The target is L-selectin from the barnacle Amphibalanus amphitrite, possibly a single domain of the full protein. The binding site combines one face of a helix with a neighbouring strand and loops, including a stretch near the C-terminus. The binder is a 78-residue minibinder with three helices. All structures and changes in binding described here are predicted, not measured.

Target sequence: MGGLFLSFLAPETSHYEYTWQEAAYQCASRGLVLVSIENYEKDHYIASLLRKYHVPFIWTSGTKHGYSFRWVNGKTIGPYSYSNWSRTGGNGYPQPDNREGHEYCLAVLNEFYHDGIVWHDIACHHKKAFICERPAKHPY

Starting binder sequence: SVNVNAMTMSDLLVTGIAVAEFIAQKKAKNEKQRKRLKEIRKRLEELSDLYEAGKLSKDQEQEVKDLYLEIVAAAQSN

Predicted starting complex, target first:
Amino acid sequence: MGGLFLSFLAPETSHYEYTWQEAAYQCASRGLVLVSIENYEKDHYIASLLRKYHVPFIWTSGTKHGYSFRWVNGKTIGPYSYSNWSRTGGNGYPQPDNREGHEYCLAVLNEFYHDGIVWHDIACHHKKAFICERPAKHPY
Amino acid sequence: SVNVNAMTMSDLLVTGIAVAEFIAQKKAKNEKQRKRLKEIRKRLEELSDLYEAGKLSKDQEQEVKDLYLEIVAAAQSN
Repeated sequence: MGGLFLSFLAPETSHYEYTWQEAAYQCASRGLVLVSIENYEKDHYIASLLRKYHVPFIWTSGTKHGYSFRWVNGKTIGPYSYSNWSRTGGNGYPQPDNREGHEYCLAVLNEFYHDGIVWHDIACHHKKAFICERPAKHPY
Repeated sequence: SVNVNAMTMSDLLVTGIAVAEFIAQKKAKNEKQRKRLKEIRKRLEELSDLYEAGKLSKDQEQEVKDLYLEIVAAAQSN
């Protein structure tokens, strides 16, 4: 789990919140990418950070493509992949057509709806903290 | 510095389009840079369509990497 950039801890970013696009820019300027939460261990670790530092929400690399979310590395979040979607917030319904290809983004919310530290589909223009990671090595 | 050879094509395309658009809209230091980043975003969108269709050539993969490096350089210098 080393090598994460935590916007809520770094002096240059901790006093601001960012749209998804701004967060992507902040990660890219550091040679990083927004975090992809592909497994329970990573999700649990991130949740522990949000709880410890009282962070209400962060952006991840997840973006909506049609009716499905994908991580920035291209992996689709589907029925056989790890996920931690809230059942009570955000409602998860399909959204209007997005001419730029990204209208809804995946955020981790910390007890925002008293539903745990879980994933929500949030309009990408909302402002949040963010977490970056080193880009994936060529897995193939 | 960023190692584009360690990034998937999806990483480069998705992140590159978002960052190029952001720079063009909010961070460009002059109109020449704004115009260039708009051109890069448009080209990456075309390359993204080809990638999704399974039609991205090896030369086009290198083009994506080169464009992404240009975006990061702009982000780091602005």

Each variant is built on, and compared with, the incumbent, the best design so far.

All told, the V72Y+A75F variant is predicted to bind more weakly. Both positions lie in binder helix 3. Phe75 reaches target Ala28 but loses alanine's backbone hydrogen bond to target Tyr25, while Tyr72 only grazes the target. Binder Gln76 also leaves target Ser29, suggesting that the added bulk displaces the helix.

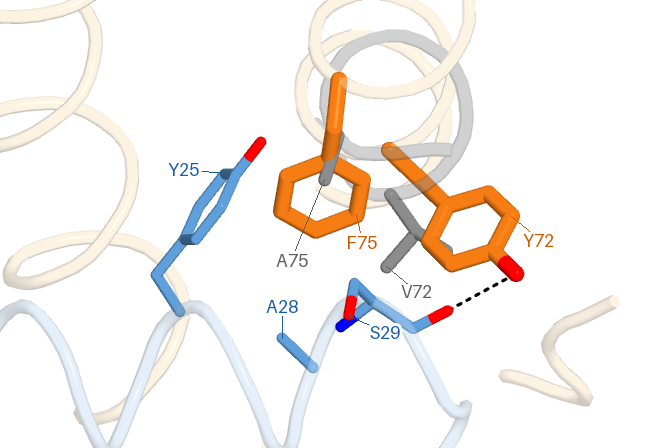
V72Y+A75F near target Tyr25, Ala28 and Ser29, with old side chains gray, new ones orange and target residues blue. Each close-up shows one of several predicted models, with close polar atoms joined by dashes; the text goes by what most predictions agree on, which may be fewer bonds.

S10E greatly weakens predicted binding. Ser10, in binder helix 1, hydrogen-bonds to the backbone of target Val72 and Gly74. Glutamate still lies against this loop but makes neither bond, probably because it is longer and cannot donate like a hydroxyl.

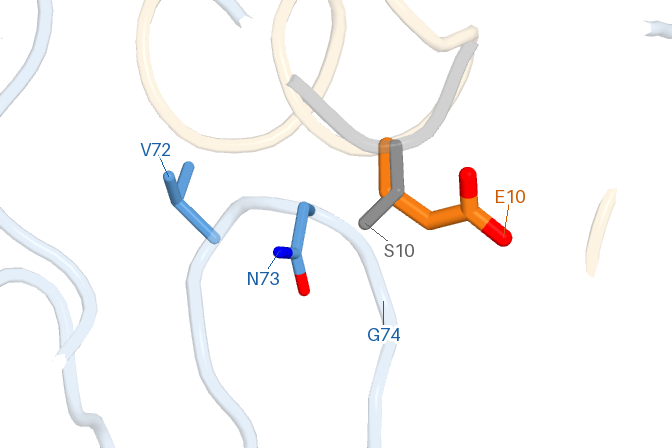
S10E with target Val72, Asn73 and Gly74.

The sequence containing A75L is expected to bind far more loosely, and no reliable complex emerges. Binder Ala75 nestles against target Tyr25 and Ser29, where a branched side chain may not fit.

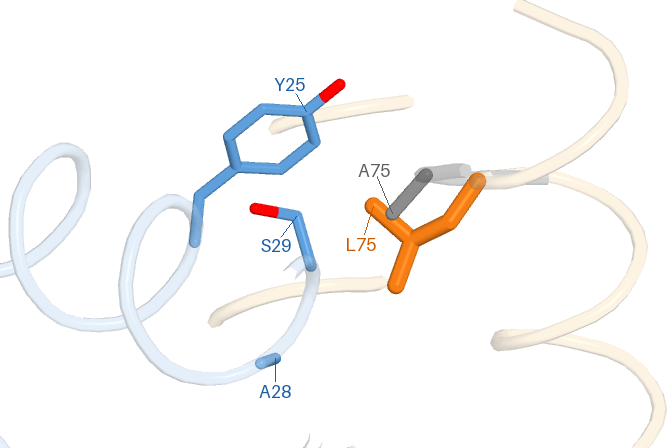
A75L with target Tyr25, Ala28 and Ser29.

The E21Q+K27F variant binds much more weakly in the prediction. In the incumbent, binder Glu21 hydrogen-bonds to target Gln21 and binder Lys27 rests on target Tyr25. The variant's placement is uncertain, and neither substitution can be singled out.

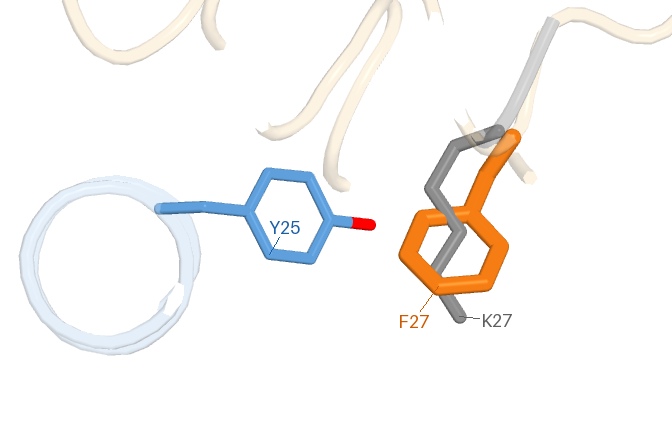
K27F near target Tyr25, with the variant laid onto the incumbent's pose.

V19P sharply weakens modelled binding and leaves no dependable pose. Binder Val19 packs against target Ala24, Tyr25 and Ala28. Proline changes that shape and lacks the amide hydrogen needed within a helix, so it may distort helix 1.

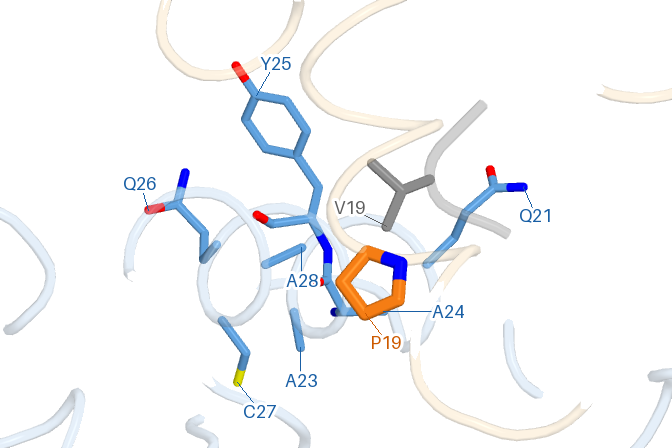
V19P near target Ala24, Tyr25 and Ala28, with the variant laid onto the incumbent's pose.

The sequence containing E45A is predicted to bind about as tightly as the incumbent. Neither side chain at this helix 2 position touches the target consistently, so the charge appears dispensable.

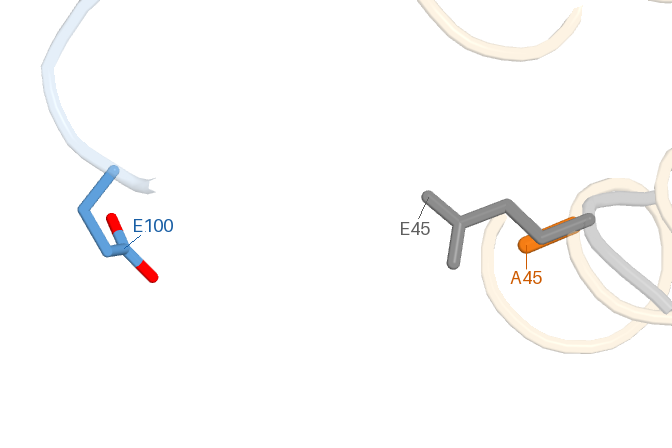
E45A with target Glu100.

Overall, the V2Q+E21D variant is expected to bind more weakly. Val2, in the binder's N-terminal loop, lies against target Gly31, and glutamine gives up that contact. Binder Asp21 keeps the hydrogen bond to target Gln21. This points toward position 2, although the two effects are not separated.

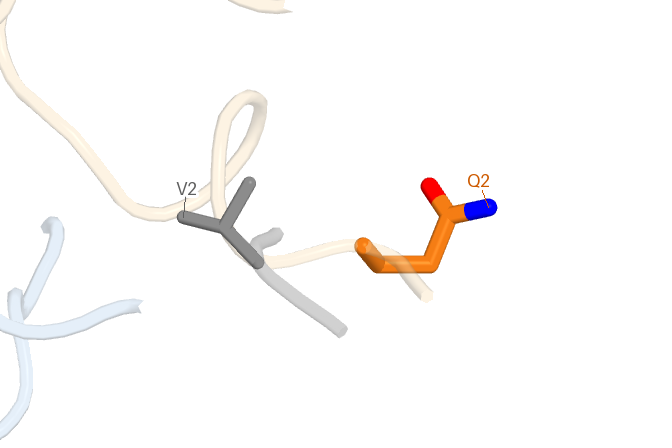
V2Q, with the incumbent laid onto the new pose and no target residue close enough to draw.

Y68T greatly weakens computed binding, and the binder's position becomes uncertain. Tyr68, in helix 3, only brushes target Ala28 and Leu32, too little to explain the loss. Its ring may instead support the binder's fold.

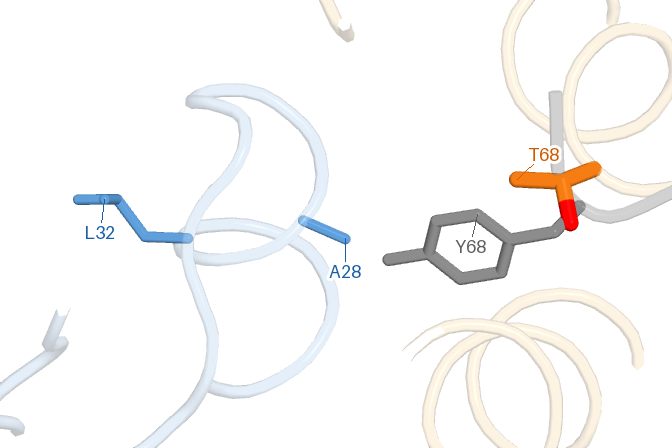
Y68T with target Ala28 and Leu32.

The sequence containing M7D+S10R is predicted to bind far more loosely, with no reliable pose. Charged groups replace both binder Met7, which packs against target Pro135, and the hydroxyl of binder Ser10. Either could be responsible.

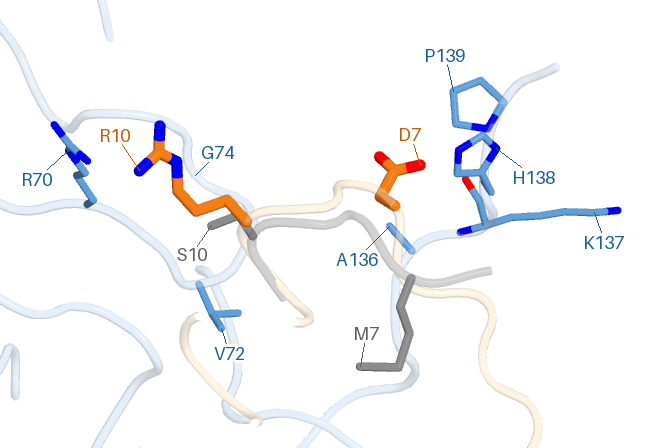
M7D+S10R near target Arg70, Val72, Gly74 and Ala136 to Pro139.

The V19I variant binds much more weakly in the model, and no convincing complex forms. Isoleucine adds just one carbon to binder Val19. Together with the proline result, this suggests that the surface at target Ala24 and Tyr25 demands a close match in shape.

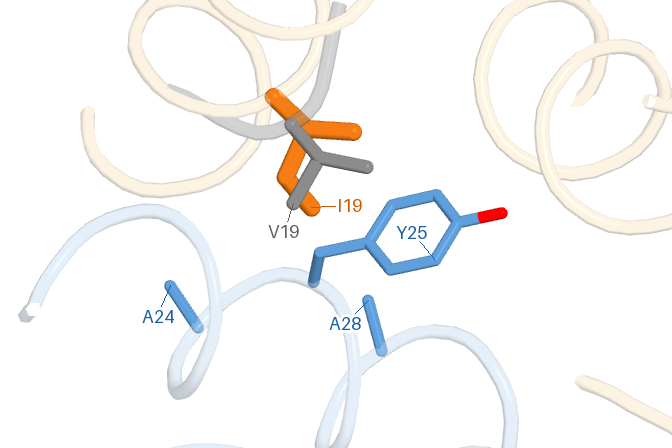
V19I with target Ala24, Tyr25 and Ala28.

E21M strongly weakens predicted binding. Methionine cannot replace the carboxylate's hydrogen bond to target Gln21 and scarcely reaches that residue. Binder Ala18 also loses its backbone bond to the same glutamine, so one substitution appears to cost two polar links.

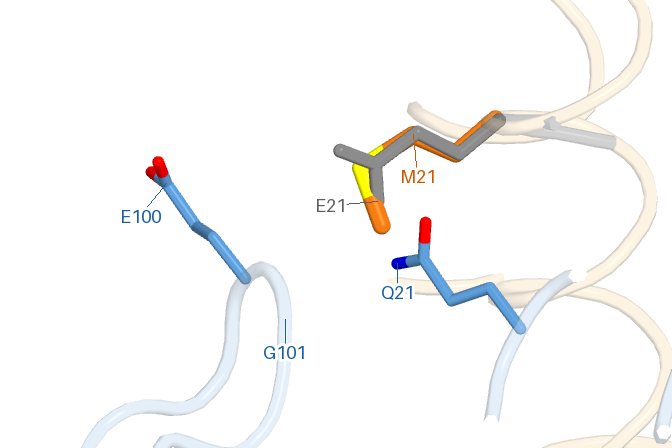
E21M with target Gln21, Glu100 and Gly101.

The sequence containing E21M+I23R is expected to bind far more loosely, with no settled pose. Arginine introduces a charge where binder Ile23 packs against target Tyr25. Since E21M is damaging alone, the arginine's share is unclear.

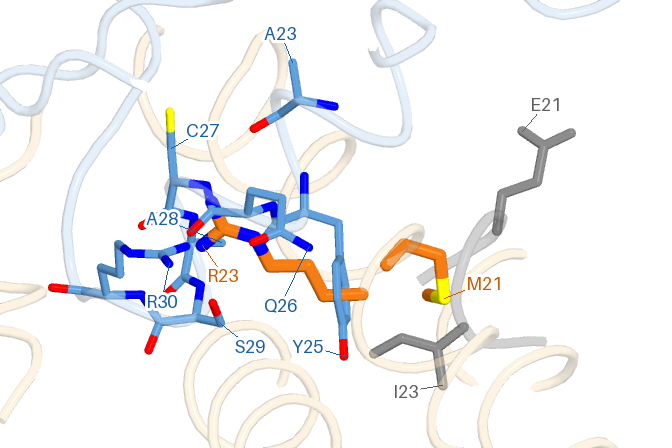
E21M+I23R near target Tyr25 to Arg30, with the variant laid onto the incumbent's pose.

All told, the S10A+E52R variant is predicted to bind much more weakly, and its placement is unreliable. Alanine removes the hydroxyl of binder Ser10. In helix 2, arginine replaces the binder's salt-bridge partner for target Arg70 with a like charge. Both changes could plausibly hurt.

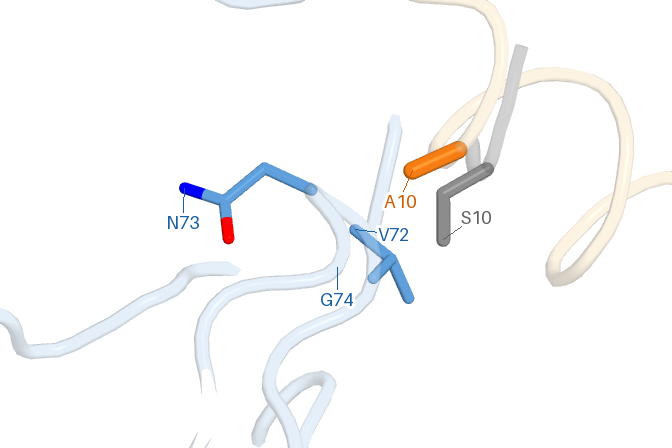
S10A with target Val72, Asn73 and Gly74.

R41H greatly improves predicted binding. Neither arginine nor histidine at this helix 2 position makes a persistent contact with the target, so the contacts do not explain the gain. This variant becomes the incumbent.

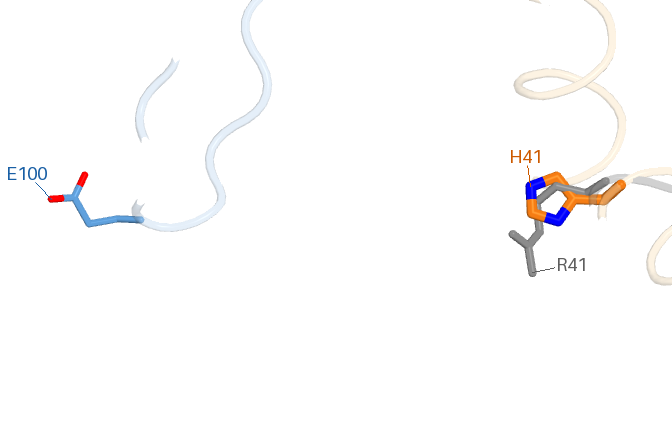
R41H with target Glu100.

The sequence containing V14Y+E52D binds far more loosely in the prediction. Binder Tyr14 keeps valine's contact with target Val72 and adds a hydrogen bond to target Arg70. However, the shorter binder Asp52 no longer forms a salt bridge with that arginine, and binder Ser10 loses both bonds to the target backbone. These losses apparently outweigh the new contacts.

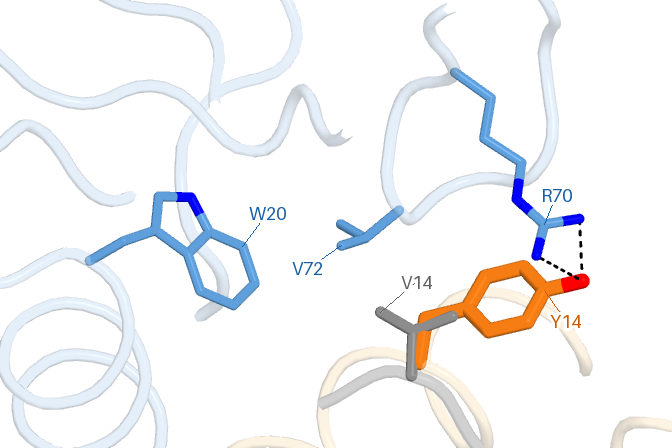
V14Y with target Trp20, Arg70 and Val72.

The D11E+Y51H variant is predicted to bind more strongly. Binder Glu11 retains the backbone-to-backbone bond with target Val72 and trades aspartate's hydrogen bond to target Asn73 for one to the backbone of target Ala136. It also packs against target Val72 and Pro135, so its extra length links two loops. Position 51, in helix 2, has no lasting target contact before or after. Glu11 is the likelier contributor, but it is not tested alone. Both substitutions join R41H in the incumbent.

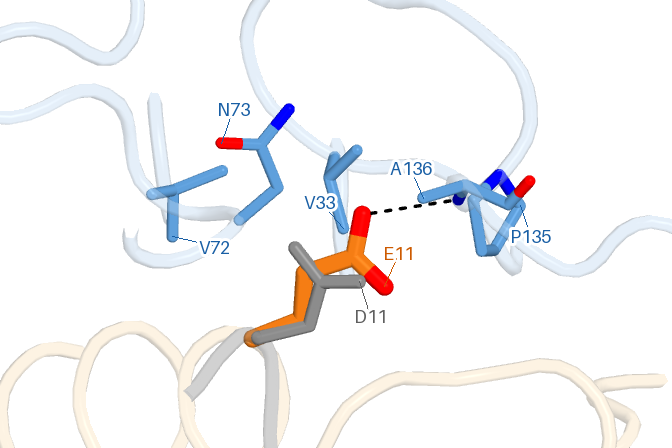
D11E with target Val33, Val72, Asn73, Pro135 and Ala136.

E11M has little effect on predicted binding, and the incumbent keeps Glu11. Methionine preserves the contacts with target Val72 and Asn73 but loses those with Pro135 and Ala136. Other contacts shift, including a new hydrogen bond from binder Thr8 to the target Asn73 backbone, which may compensate. A carboxylate therefore seems optional here.

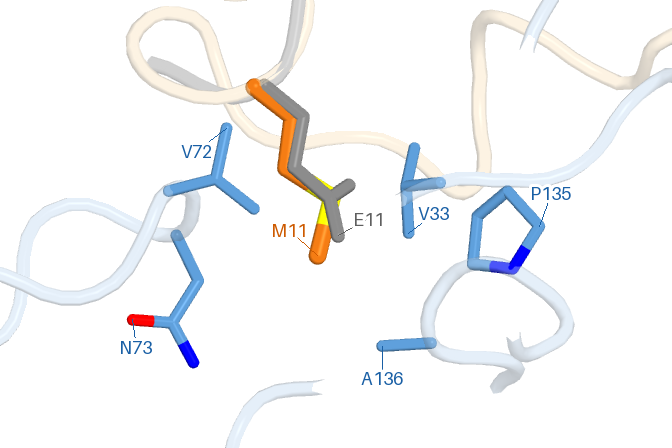
E11M with target Val33, Val72, Asn73, Pro135 and Ala136.

The sequence containing M7Q is expected to bind far more loosely. Glutamine still touches target Pro135, but binder Val2, Thr8 and Glu11 lose contacts with target Gly31, Lys137 and Pro135, respectively. Nonpolar methionine may seat the whole N-terminal loop in a way that a polar amide cannot.

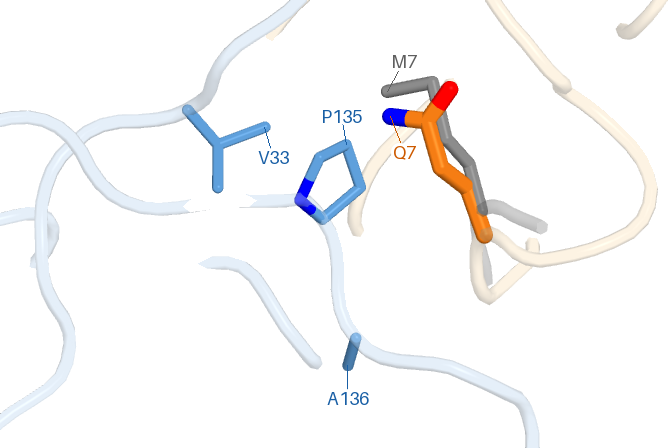
M7Q with target Val33, Pro135 and Ala136.

Built on the current incumbent, the E21M variant is predicted to bind more weakly. The hydrogen bond to target Gln21 again gives way to a glancing contact. The penalty is smaller than before, perhaps because no loss of binder Ala18's bond accompanies it.

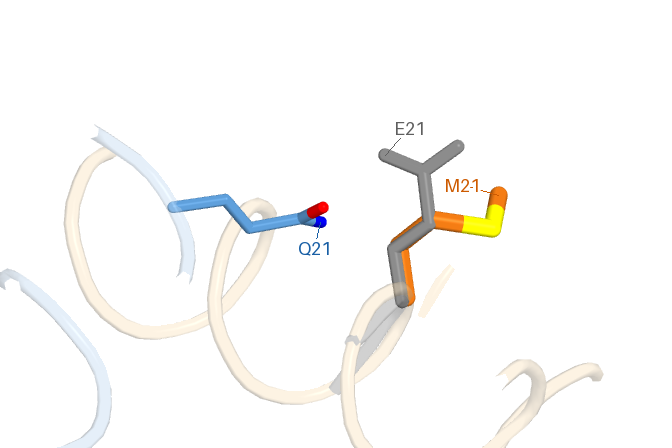
E21M with target Gln21.

The best design is R41H+D11E+Y51H. It has a confidently modelled interface and is predicted to bind much more strongly than the starting binder.

Final binder sequence: SVNVNAMTMSELLVTGIAVAEFIAQKKAKNEKQRKRLKEIHKRLEELSDLHEAGKLSKDQEQEVKDLYLEIVAAAQSN

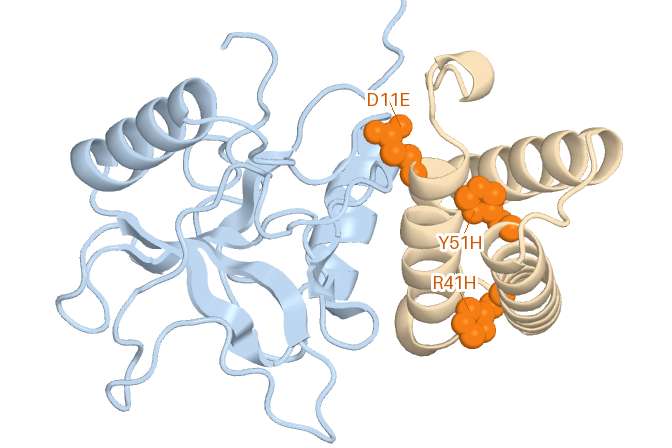
The final complex, with the target pale blue, the binder pale orange and side chains that differ from the start as orange spheres.

Against the target helix, the predictions favor compact nonpolar side chains, valine at binder position 19 and alanine at 75. Binder Phe22, Ile23 and Lys27 also cover target Tyr25, though none is tested alone. Target Gln21 is best served by a hydrogen-bonding partner such as binder Glu21, and target Arg70 by an acid long enough to reach it, such as binder Glu52.

Along the target loops, the predictions favor the small hydroxyl of binder Ser10 for the backbone of Val72 and Gly74, and nonpolar binder Met7 against Pro135. Binder Val2 and Val14 supply further packing, and position 11 accepts either glutamate or methionine. Away from the main contacts, the favored binder retains Tyr68 and carries His41 and, less certainly, His51. The changes to avoid are added bulk at binder positions 19 and 75, proline at 19, polar residues at 7, long charged residues at 10, methionine at 21 and, probably, a shortened or reversed charge at 52.